A phenylalanine on a strand, with an acid-rich helix and a stretch of loop for company, marks this site on the DUF6894 domain-containing protein from Microvirga. The binder is an antibody Fv, and each candidate variant is compared with the working design, the best one so far. Every structure and binding outcome here is predicted rather than measured.

Target sequence: MRCYFHLVNSHEEILDDQGIEVSDLEDAKAQALVAIEDLREEAIEVGASWHGWRLDIVGPSGRVLLSIPLDPTVH

Starting Fv: VH: QVQLVQSGAEVKKPGASVKVSCKASGYPFTYYYIHWVRQAPGQGLEWMGYIDPGNGETKYNEKFKGKATMTSDTSASTAYMELSSLRSDDTAVYYCARTSIRPYSLRPYWGQGTTVTVSS VL: DIVMTQSPSTLSASVGDRVTITCKASQSISNKLAWYQQKPGKAPKLLISDASLLYSGVPSRFSGSGSGTEFTLTISSLQPDDFATYFCQQLIQRLMTFGQGTKLEIK

Predicted starting complex, target first:
């Protein structure tokens, strides 16, 4: 199935127009978790933060299947 | 550490073909695109296309359709690009690059480049 | 598709000069632009992400600015190591789209 990986916070959305073909939602989640670690490492390299951002995994219907925080430190 | 190690320099005659390899390590190979980027002598960077190693899906820059063929071998964590019907203007450095799956932060990890020389 | 247009194509300057390189996008890319430095025989090196965020280990004489469709890379005081080719890249799409490059030459 084709999944779209959107970056969102309370103010803006950064939409994934192309998506990625994945075998199932668990595959999409596994890929998303790896990408989140990359995003966090890149932020460290440039002194930035993903505070308040989430990665939304969206299916072909446009429905949010899973939403994962980029910053696991929620407090 | 993420590493992309490319095969060595190639010297070919016009009409031949060449297959450049890009061996990846330090990350889940099937979770990232591998892009190929060309740089002719004294020229800029030209995006040639990508392969998704997870499912074999490819996207080519129209300029390189019919010239380039991108494949991968997941058991070897290696991407390949084959150039057919070589001409002297195919002489260039060819890079592989891995990018993040997110659309807004494409921090590529580059291979060292493979020089392909086509001598007439 | 987004087209990146870079200017100038060649820039001649001396050590100690301040130089500015411009990159324009065919449509808004927010602040999602990277700048690279490339020396002959080497892969491109990332200098700046998200238009203005300096990559770790890059000298502070490099700076970037801009948003939307117009972006600049500035080197405040050129050093001998800075003579290279510079590229911009849009970061908003998964495709790799580059400016045509600016060759910074010693005068």
């Amino acid at each position: 199935m084709r999944c779209y990986f959107h970056l969102v916070n309370s103010h803006e959305e950064i939409l994934d127009d192309q998506g990625i073909e994945v075998s199932d939602l668990e595959d999409a989640k596994a890929q998303a978790l790896v990408a989140i670690e990359d995003l966090r490492e890149e932020a460290i390299e440039v002194g930035a933060s993903w505070h308040g951002w989430r990665l939304d995994i969206v299916g072909p219907s446009g429905r949010v299947l899973l939403s994962i925080p980029l910053d696991p430190t929620v407090h | 550490q993420v590493q992309l190690v490319q095969s060595g320099a190639e010297v070919k005659k016009p009409g031949a073909s060449v297959k450049v390899s890009c061996k990846a390590s330090g990350y889940p190979f099937t979770y990232y695109y591998i892009h190929w980027v060309r740089q002719a002598p004294g020229q800029g960077l030209e995006w040639m296309g990508y392969i998704d190693p997870g499912n074999g899906e490819t996207k080519y820059n129209e300029k390189f359709k019919g010239k380039a063929t991108m494949t991968s071998d997941t058991s070897a964590s290696t991407a390949y690009m084959e150039l057919s019907s070589l001409r002297s203007d195919d002489t260039a450095v060819y890079y592989c690059a891995r990018t993040s799956i997110r659309p807004y932060s494409l921090r590529p990890y580059w291979g060292q480049g493979t020089t392909v020389t086509v001598s007439s | 598709d987004i087209v990146m247009t870079q200017s100038p194509s060649t820039l001649s300057a001396s050590v100690g000069d301040r130089v500015t390189i411009t990159c324009k996008a065919s449509q808004s890319i927010s602040n999602k632009l990277a700048w690279y430095q490339q020396k002959p025989g080497k892969a491109p090196k990332l200098l700046i992400s998200d238009a203005s965020l300096l990559y770790s280990g890059v000298p502070s004489r490099f700076s970037g600015s801009g948003s939307g469709t117009e972006f600049t890379l500035t080197i405040s005081s050129l050093q001998p190591d800075d003579f290279a080719t510079y590229f911009c890249q849009q970061l908003i799409q998964r495709l790799m789209t580059f400016g045509q490059g600016t060759k910074l030459e010693i005068k």

Antibody residues are labelled VH or VL and numbered sequentially along each chain. Residues without a chain label belong to the target.

The first candidate, VH Y31S, replaces a tyrosine that lies against Ala30, Gln31 and Val34 on the target helix. The edit is expected to reduce affinity. No reliable binding pose emerges, possibly because serine is too small to cover the surface beneath the ring.

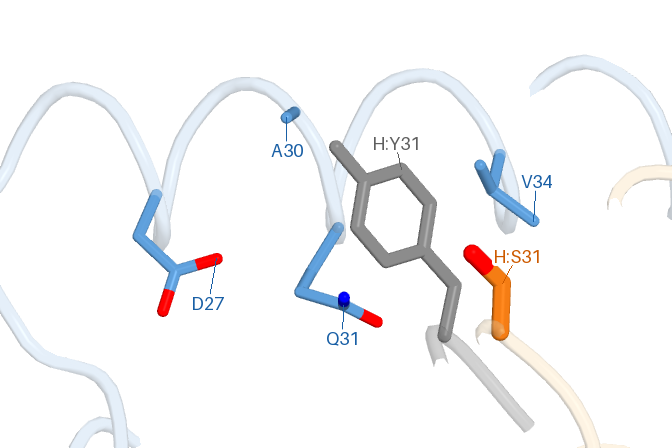
VH Y31S, with the old side chain in gray, the new one in orange, and target Ala30, Gln31 and Val34 in blue. Throughout, dashed lines are the polar contacts of just the one model drawn; the description keeps to bonds found in a majority of the models.

Next come VH R98N and VL R94A. The VH arginine grazes Asp38, while the VL arginine forms a salt bridge with Asp16 and leans on Gln18. Predicted affinity falls. The resulting pose is uncertain, but removing positive charge plausibly weakens attraction to this acidic site.

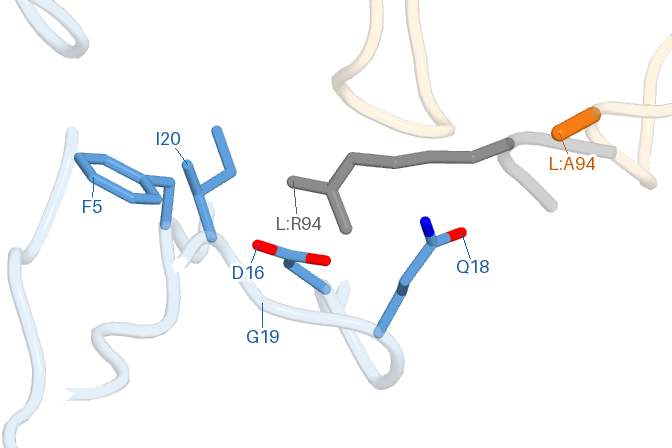
VL R94A beside target Asp16 and Gln18.

VH S105L with VL R94F replaces a serine hydrogen-bonded to Glu42 and that same Asp16-bridging arginine. Expected affinity is about the same, so neither edit is kept. The phenylalanine rests against Gln18, the leucine finds no steady partner, and VH Tyr32 loses its packing against Asp38. Gains and losses may be cancelling.

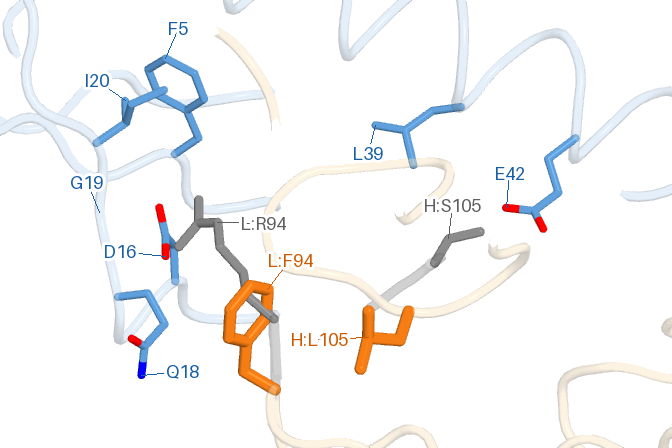
VL R94F and VH S105L with target Asp16, Gln18, Leu39 and Glu42.

Another candidate combines VH Y32H with VL R94N. The tyrosine touches Val34 and hydrogen-bonds to Asp38, and the arginine again starts out paired with Asp16. Together the edits are expected to enhance affinity, and both enter the working design. Histidine keeps the Asp38 hydrogen bond, while asparagine makes one to Gln18. Compact polar groups may suit these spots, though neither edit can be credited separately.

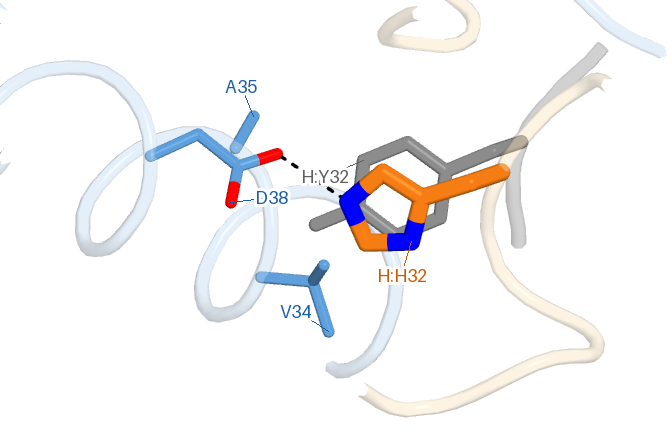
VH Y32H near target Val34, Ala35 and Asp38.

VH P28I and VL Y55R alter a proline resting on Val34 and a tyrosine lying across Glu45 and Val46. A large reduction in affinity is expected, and the antibody cannot be placed with confidence. Arginine might complement the glutamate's charge, but losing the flat aromatic ring or the proline's rigidity could outweigh that.

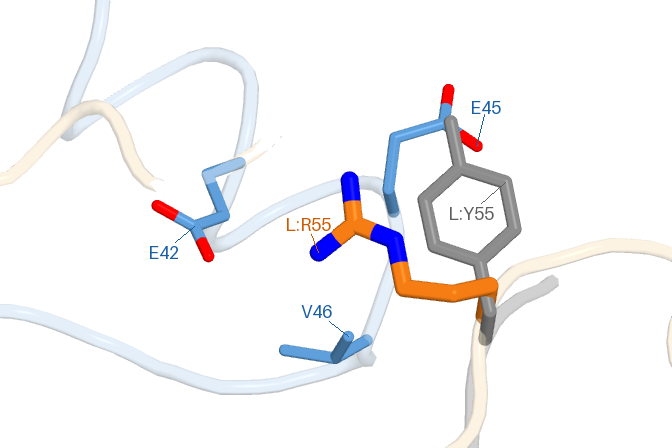
VL Y55R, laid onto the working design's pose, with target Glu42, Glu45 and Val46.

With VH H32S and VL S49Y, the histidine bonded to Asp38 shrinks, and a framework serine that brushes Glu42 and Val46 grows. Predicted affinity drops sharply. With no dependable pose to inspect, either a lost hydrogen bond or crowding by the tyrosine could be responsible.

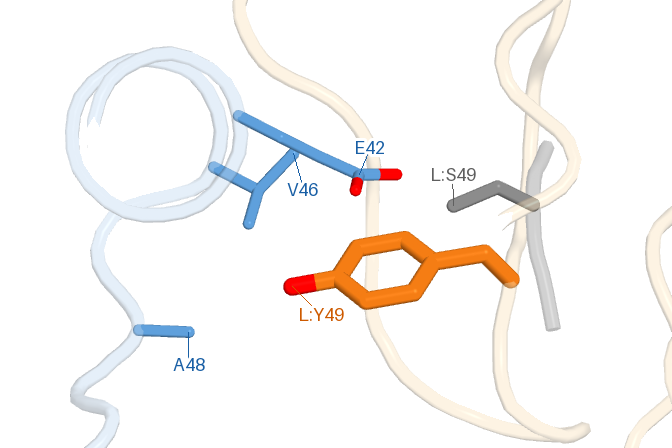
VL S49Y alongside target Glu42, Val46 and Ala48.

VH R98H and VH S105W replace an arginine that now forms a salt bridge with Asp38 and the serine bonded to Glu42. This pair is expected to reduce affinity greatly. The binding geometry is unresolved. Histidine is shorter than arginine and usually neutral, and tryptophan may be too bulky beside the helix.

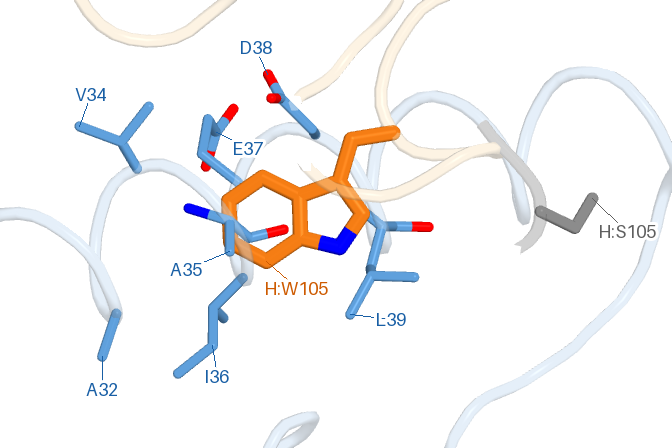
VH S105W, laid onto the working design's pose, with target Ala35, Asp38 and Leu39.

The next candidate carries VH I101P, where isoleucine contacts Ile20, and VL Q93N, where glutamine has no consistent partner. Expected affinity rises, and both edits are carried forward. Proline retains the Ile20 contact, and asparagine just reaches Gln18. Elsewhere, VH Arg102 gains a salt bridge to Asp38 and VH Tyr104 settles against Asp16, while VL Leu53 leaves Val46. Proline may hold CDR-H3 in a favorable shape, although its effect is not isolated.

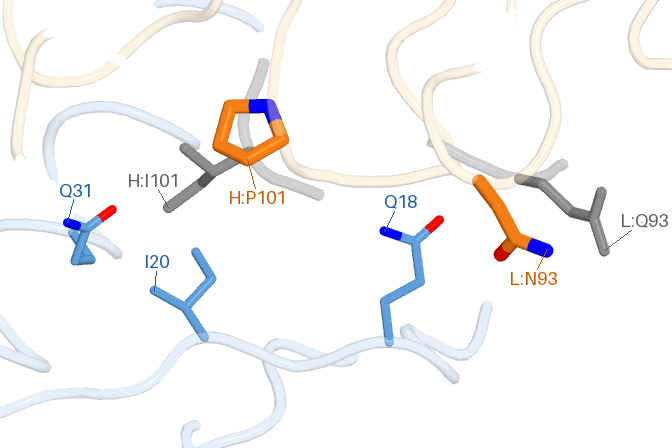
VH I101P and VL Q93N with target Gln18, Ile20 and Gln31.

VH Y104I changes a tyrosine that nestles among Leu7, Ile14, Asp16 and Leu39 and hydrogen-bonds to the backbone of Phe5, the strand phenylalanine. On its own, this edit is expected to reduce affinity severely. No convincing pose remains, probably because isoleucine offers neither the ring's reach nor its hydroxyl.

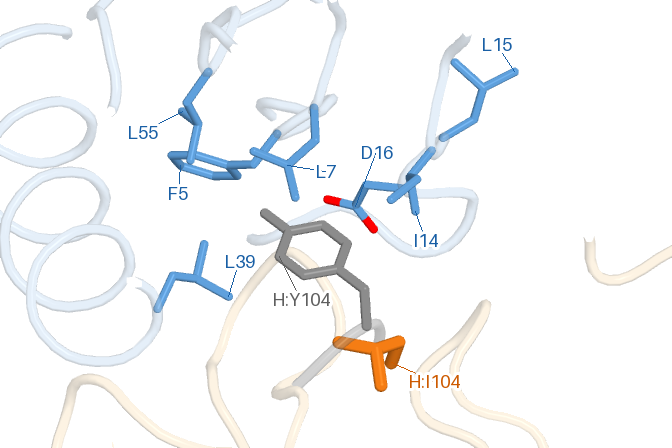
VH Y104I among target Phe5, Leu7, Ile14, Asp16 and Leu39.

VH P101W puts tryptophan in place of the proline touching Ile20. The predicted loss of affinity is large, and the pose becomes unreliable. Since both isoleucine and proline fit here, the likely problem is excess bulk, perhaps with a change in loop shape.

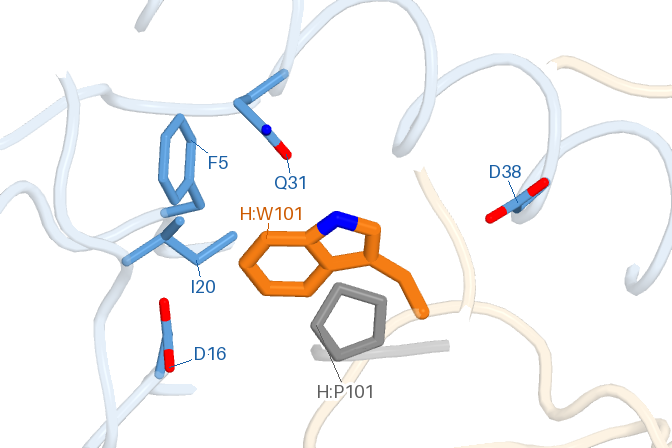
VH P101W, laid onto the working design's pose, with target Phe5, Ile20 and Gln31.

VH Y31I and VH R107N replace the tyrosine covering Ala30, Gln31 and Val34 and an arginine that lies along Glu42 and pairs with Glu45. Affinity is expected to fall steeply. The isoleucine reaches only Val34, and the asparagine hydrogen-bonds to Glu42. The whole pose shifts, taking VH Pro28 off Val34 and moving VH Arg98 from Asp38 to Glu42. New contacts, including a salt bridge from VH Glu57 to target Arg2, apparently fail to compensate.

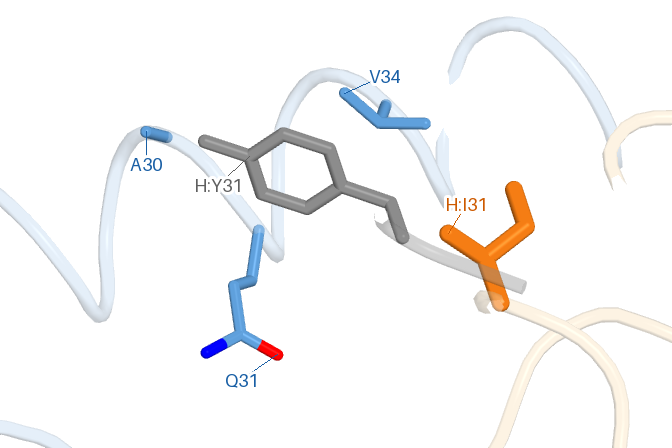
VH Y31I facing target Ala30, Gln31 and Val34.

VL S56G and VL N93D change a serine whose backbone hydrogen-bonds to that of Glu45 and the asparagine skimming Gln18. Little change in affinity is expected, and the working design stays. Glycine only brushes Glu45 and Val46, and VH Arg98 loses its Asp38 salt bridge. A new backbone hydrogen bond between VL Asp93 and target Gln18 may offset those losses.

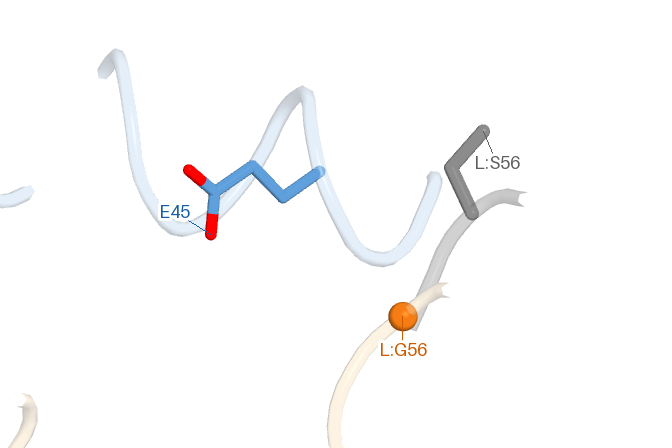
VL S56G next to target Glu45.

VH S105L returns alone, again replacing the serine bonded to Glu42. This time it is expected to enhance affinity, and it joins the working design. Leucine fits against Asp38, Leu39 and Glu42, while VH Arg102 switches its salt bridge from Asp38 to Asp16 and meets Phe5. Added nonpolar contact probably helps. The earlier neutral result came with VL R94F and before VH Pro101 and the other retained edits, so the benefit seems to depend on context.

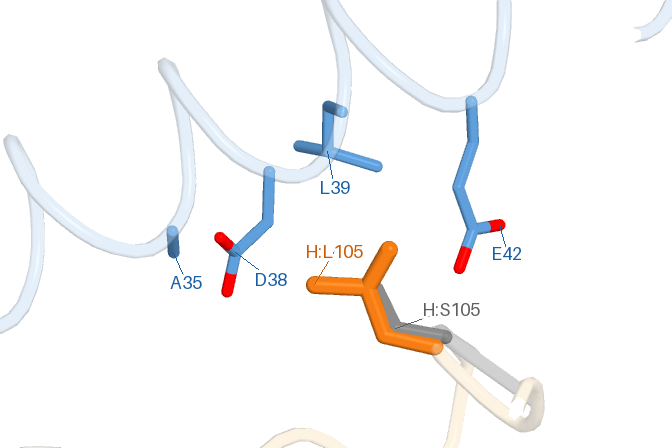
VH S105L with target Ala35, Asp38, Leu39 and Glu42.

VH S100G and VH Y104F trim a serine in light contact with Asp38 and remove the hydroxyl from the tyrosine bonded to the Phe5 backbone. Much lower affinity is predicted, with no trustworthy pose. The missing hydrogen bond is a plausible cause, but glycine could also loosen the loop.

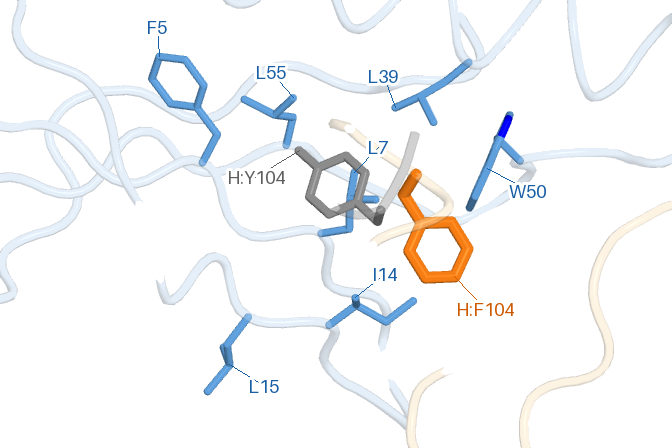
VH Y104F among target Phe5, Leu7, Ile14 and Leu39.

VH L105Y and VL L54Y exchange leucines for tyrosines, the first seated against Asp38, Leu39 and Glu42, the second at the edge of Val46. The combination is expected to reduce affinity substantially. VH Tyr105 merely grazes Glu42, while VL Tyr54 keeps the faint Val46 contact. This suggests that a large ring fits poorly at VH 105, though the VL edit may contribute.

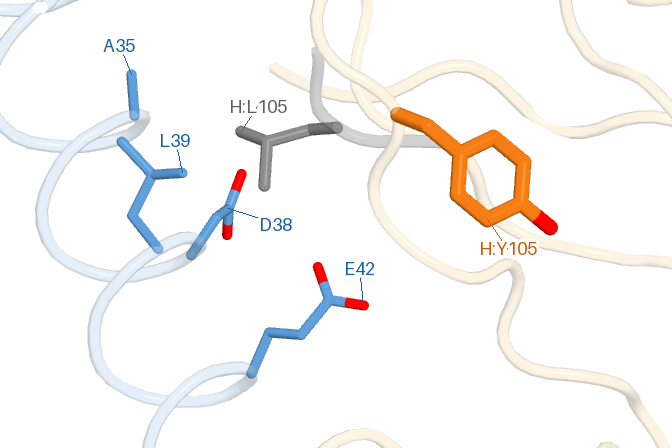
VH L105Y beside target Ala35, Asp38, Leu39 and Glu42.

The best design overall carries VH Y32H, I101P and S105L together with VL Q93N and R94N. Its interface is modelled with confidence, and its expected affinity is far above that of the start.

Final Fv: VH: QVQLVQSGAEVKKPGASVKVSCKASGYPFTYHYIHWVRQAPGQGLEWMGYIDPGNGETKYNEKFKGKATMTSDTSASTAYMELSSLRSDDTAVYYCARTSPRPYLLRPYWGQGTTVTVSS VL: DIVMTQSPSTLSASVGDRVTITCKASQSISNKLAWYQQKPGKAPKLLISDASLLYSGVPSRFSGSGSGTEFTLTISSLQPDDFATYFCQQLINNLMTFGQGTKLEIK

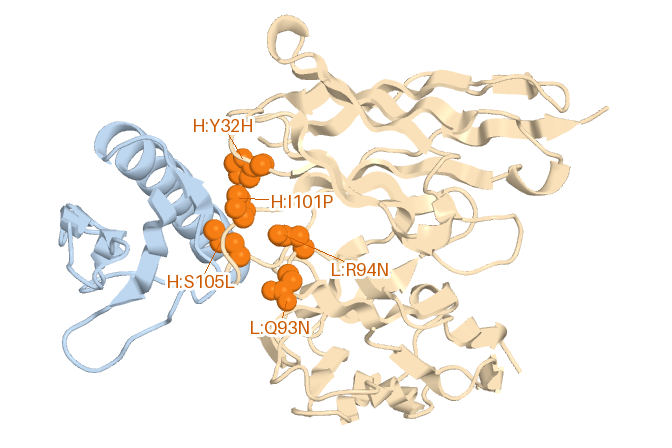
The final complex, with the target in pale blue, the binder in pale orange and side chains that differ from the start as orange spheres.

For this target, the predictions favor an interface built around CDR-H3. They call for tyrosine at VH 104, reaching past nonpolar side chains to the Phe5 backbone, a compact proline at VH 101 against Ile20, and leucine at VH 105 against the helix. Along that helix, they favor aromatic cover from VH Tyr31 and VL Tyr55, with VH Pro28 on Val34 and a hydrogen-bonding histidine at VH 32 facing Asp38. VH Arg102 and VH Arg107 answer the negative charges of Asp16 and Glu45. Several of these preferences rest on paired edits or modelled contacts alone, and VL 56, 93 and 94 appear more tolerant of change.

The predictions argue against shrinking the contact tyrosines, forcing large aromatics into VH 101 or 105, and stripping away the arginines that face the acidic helix.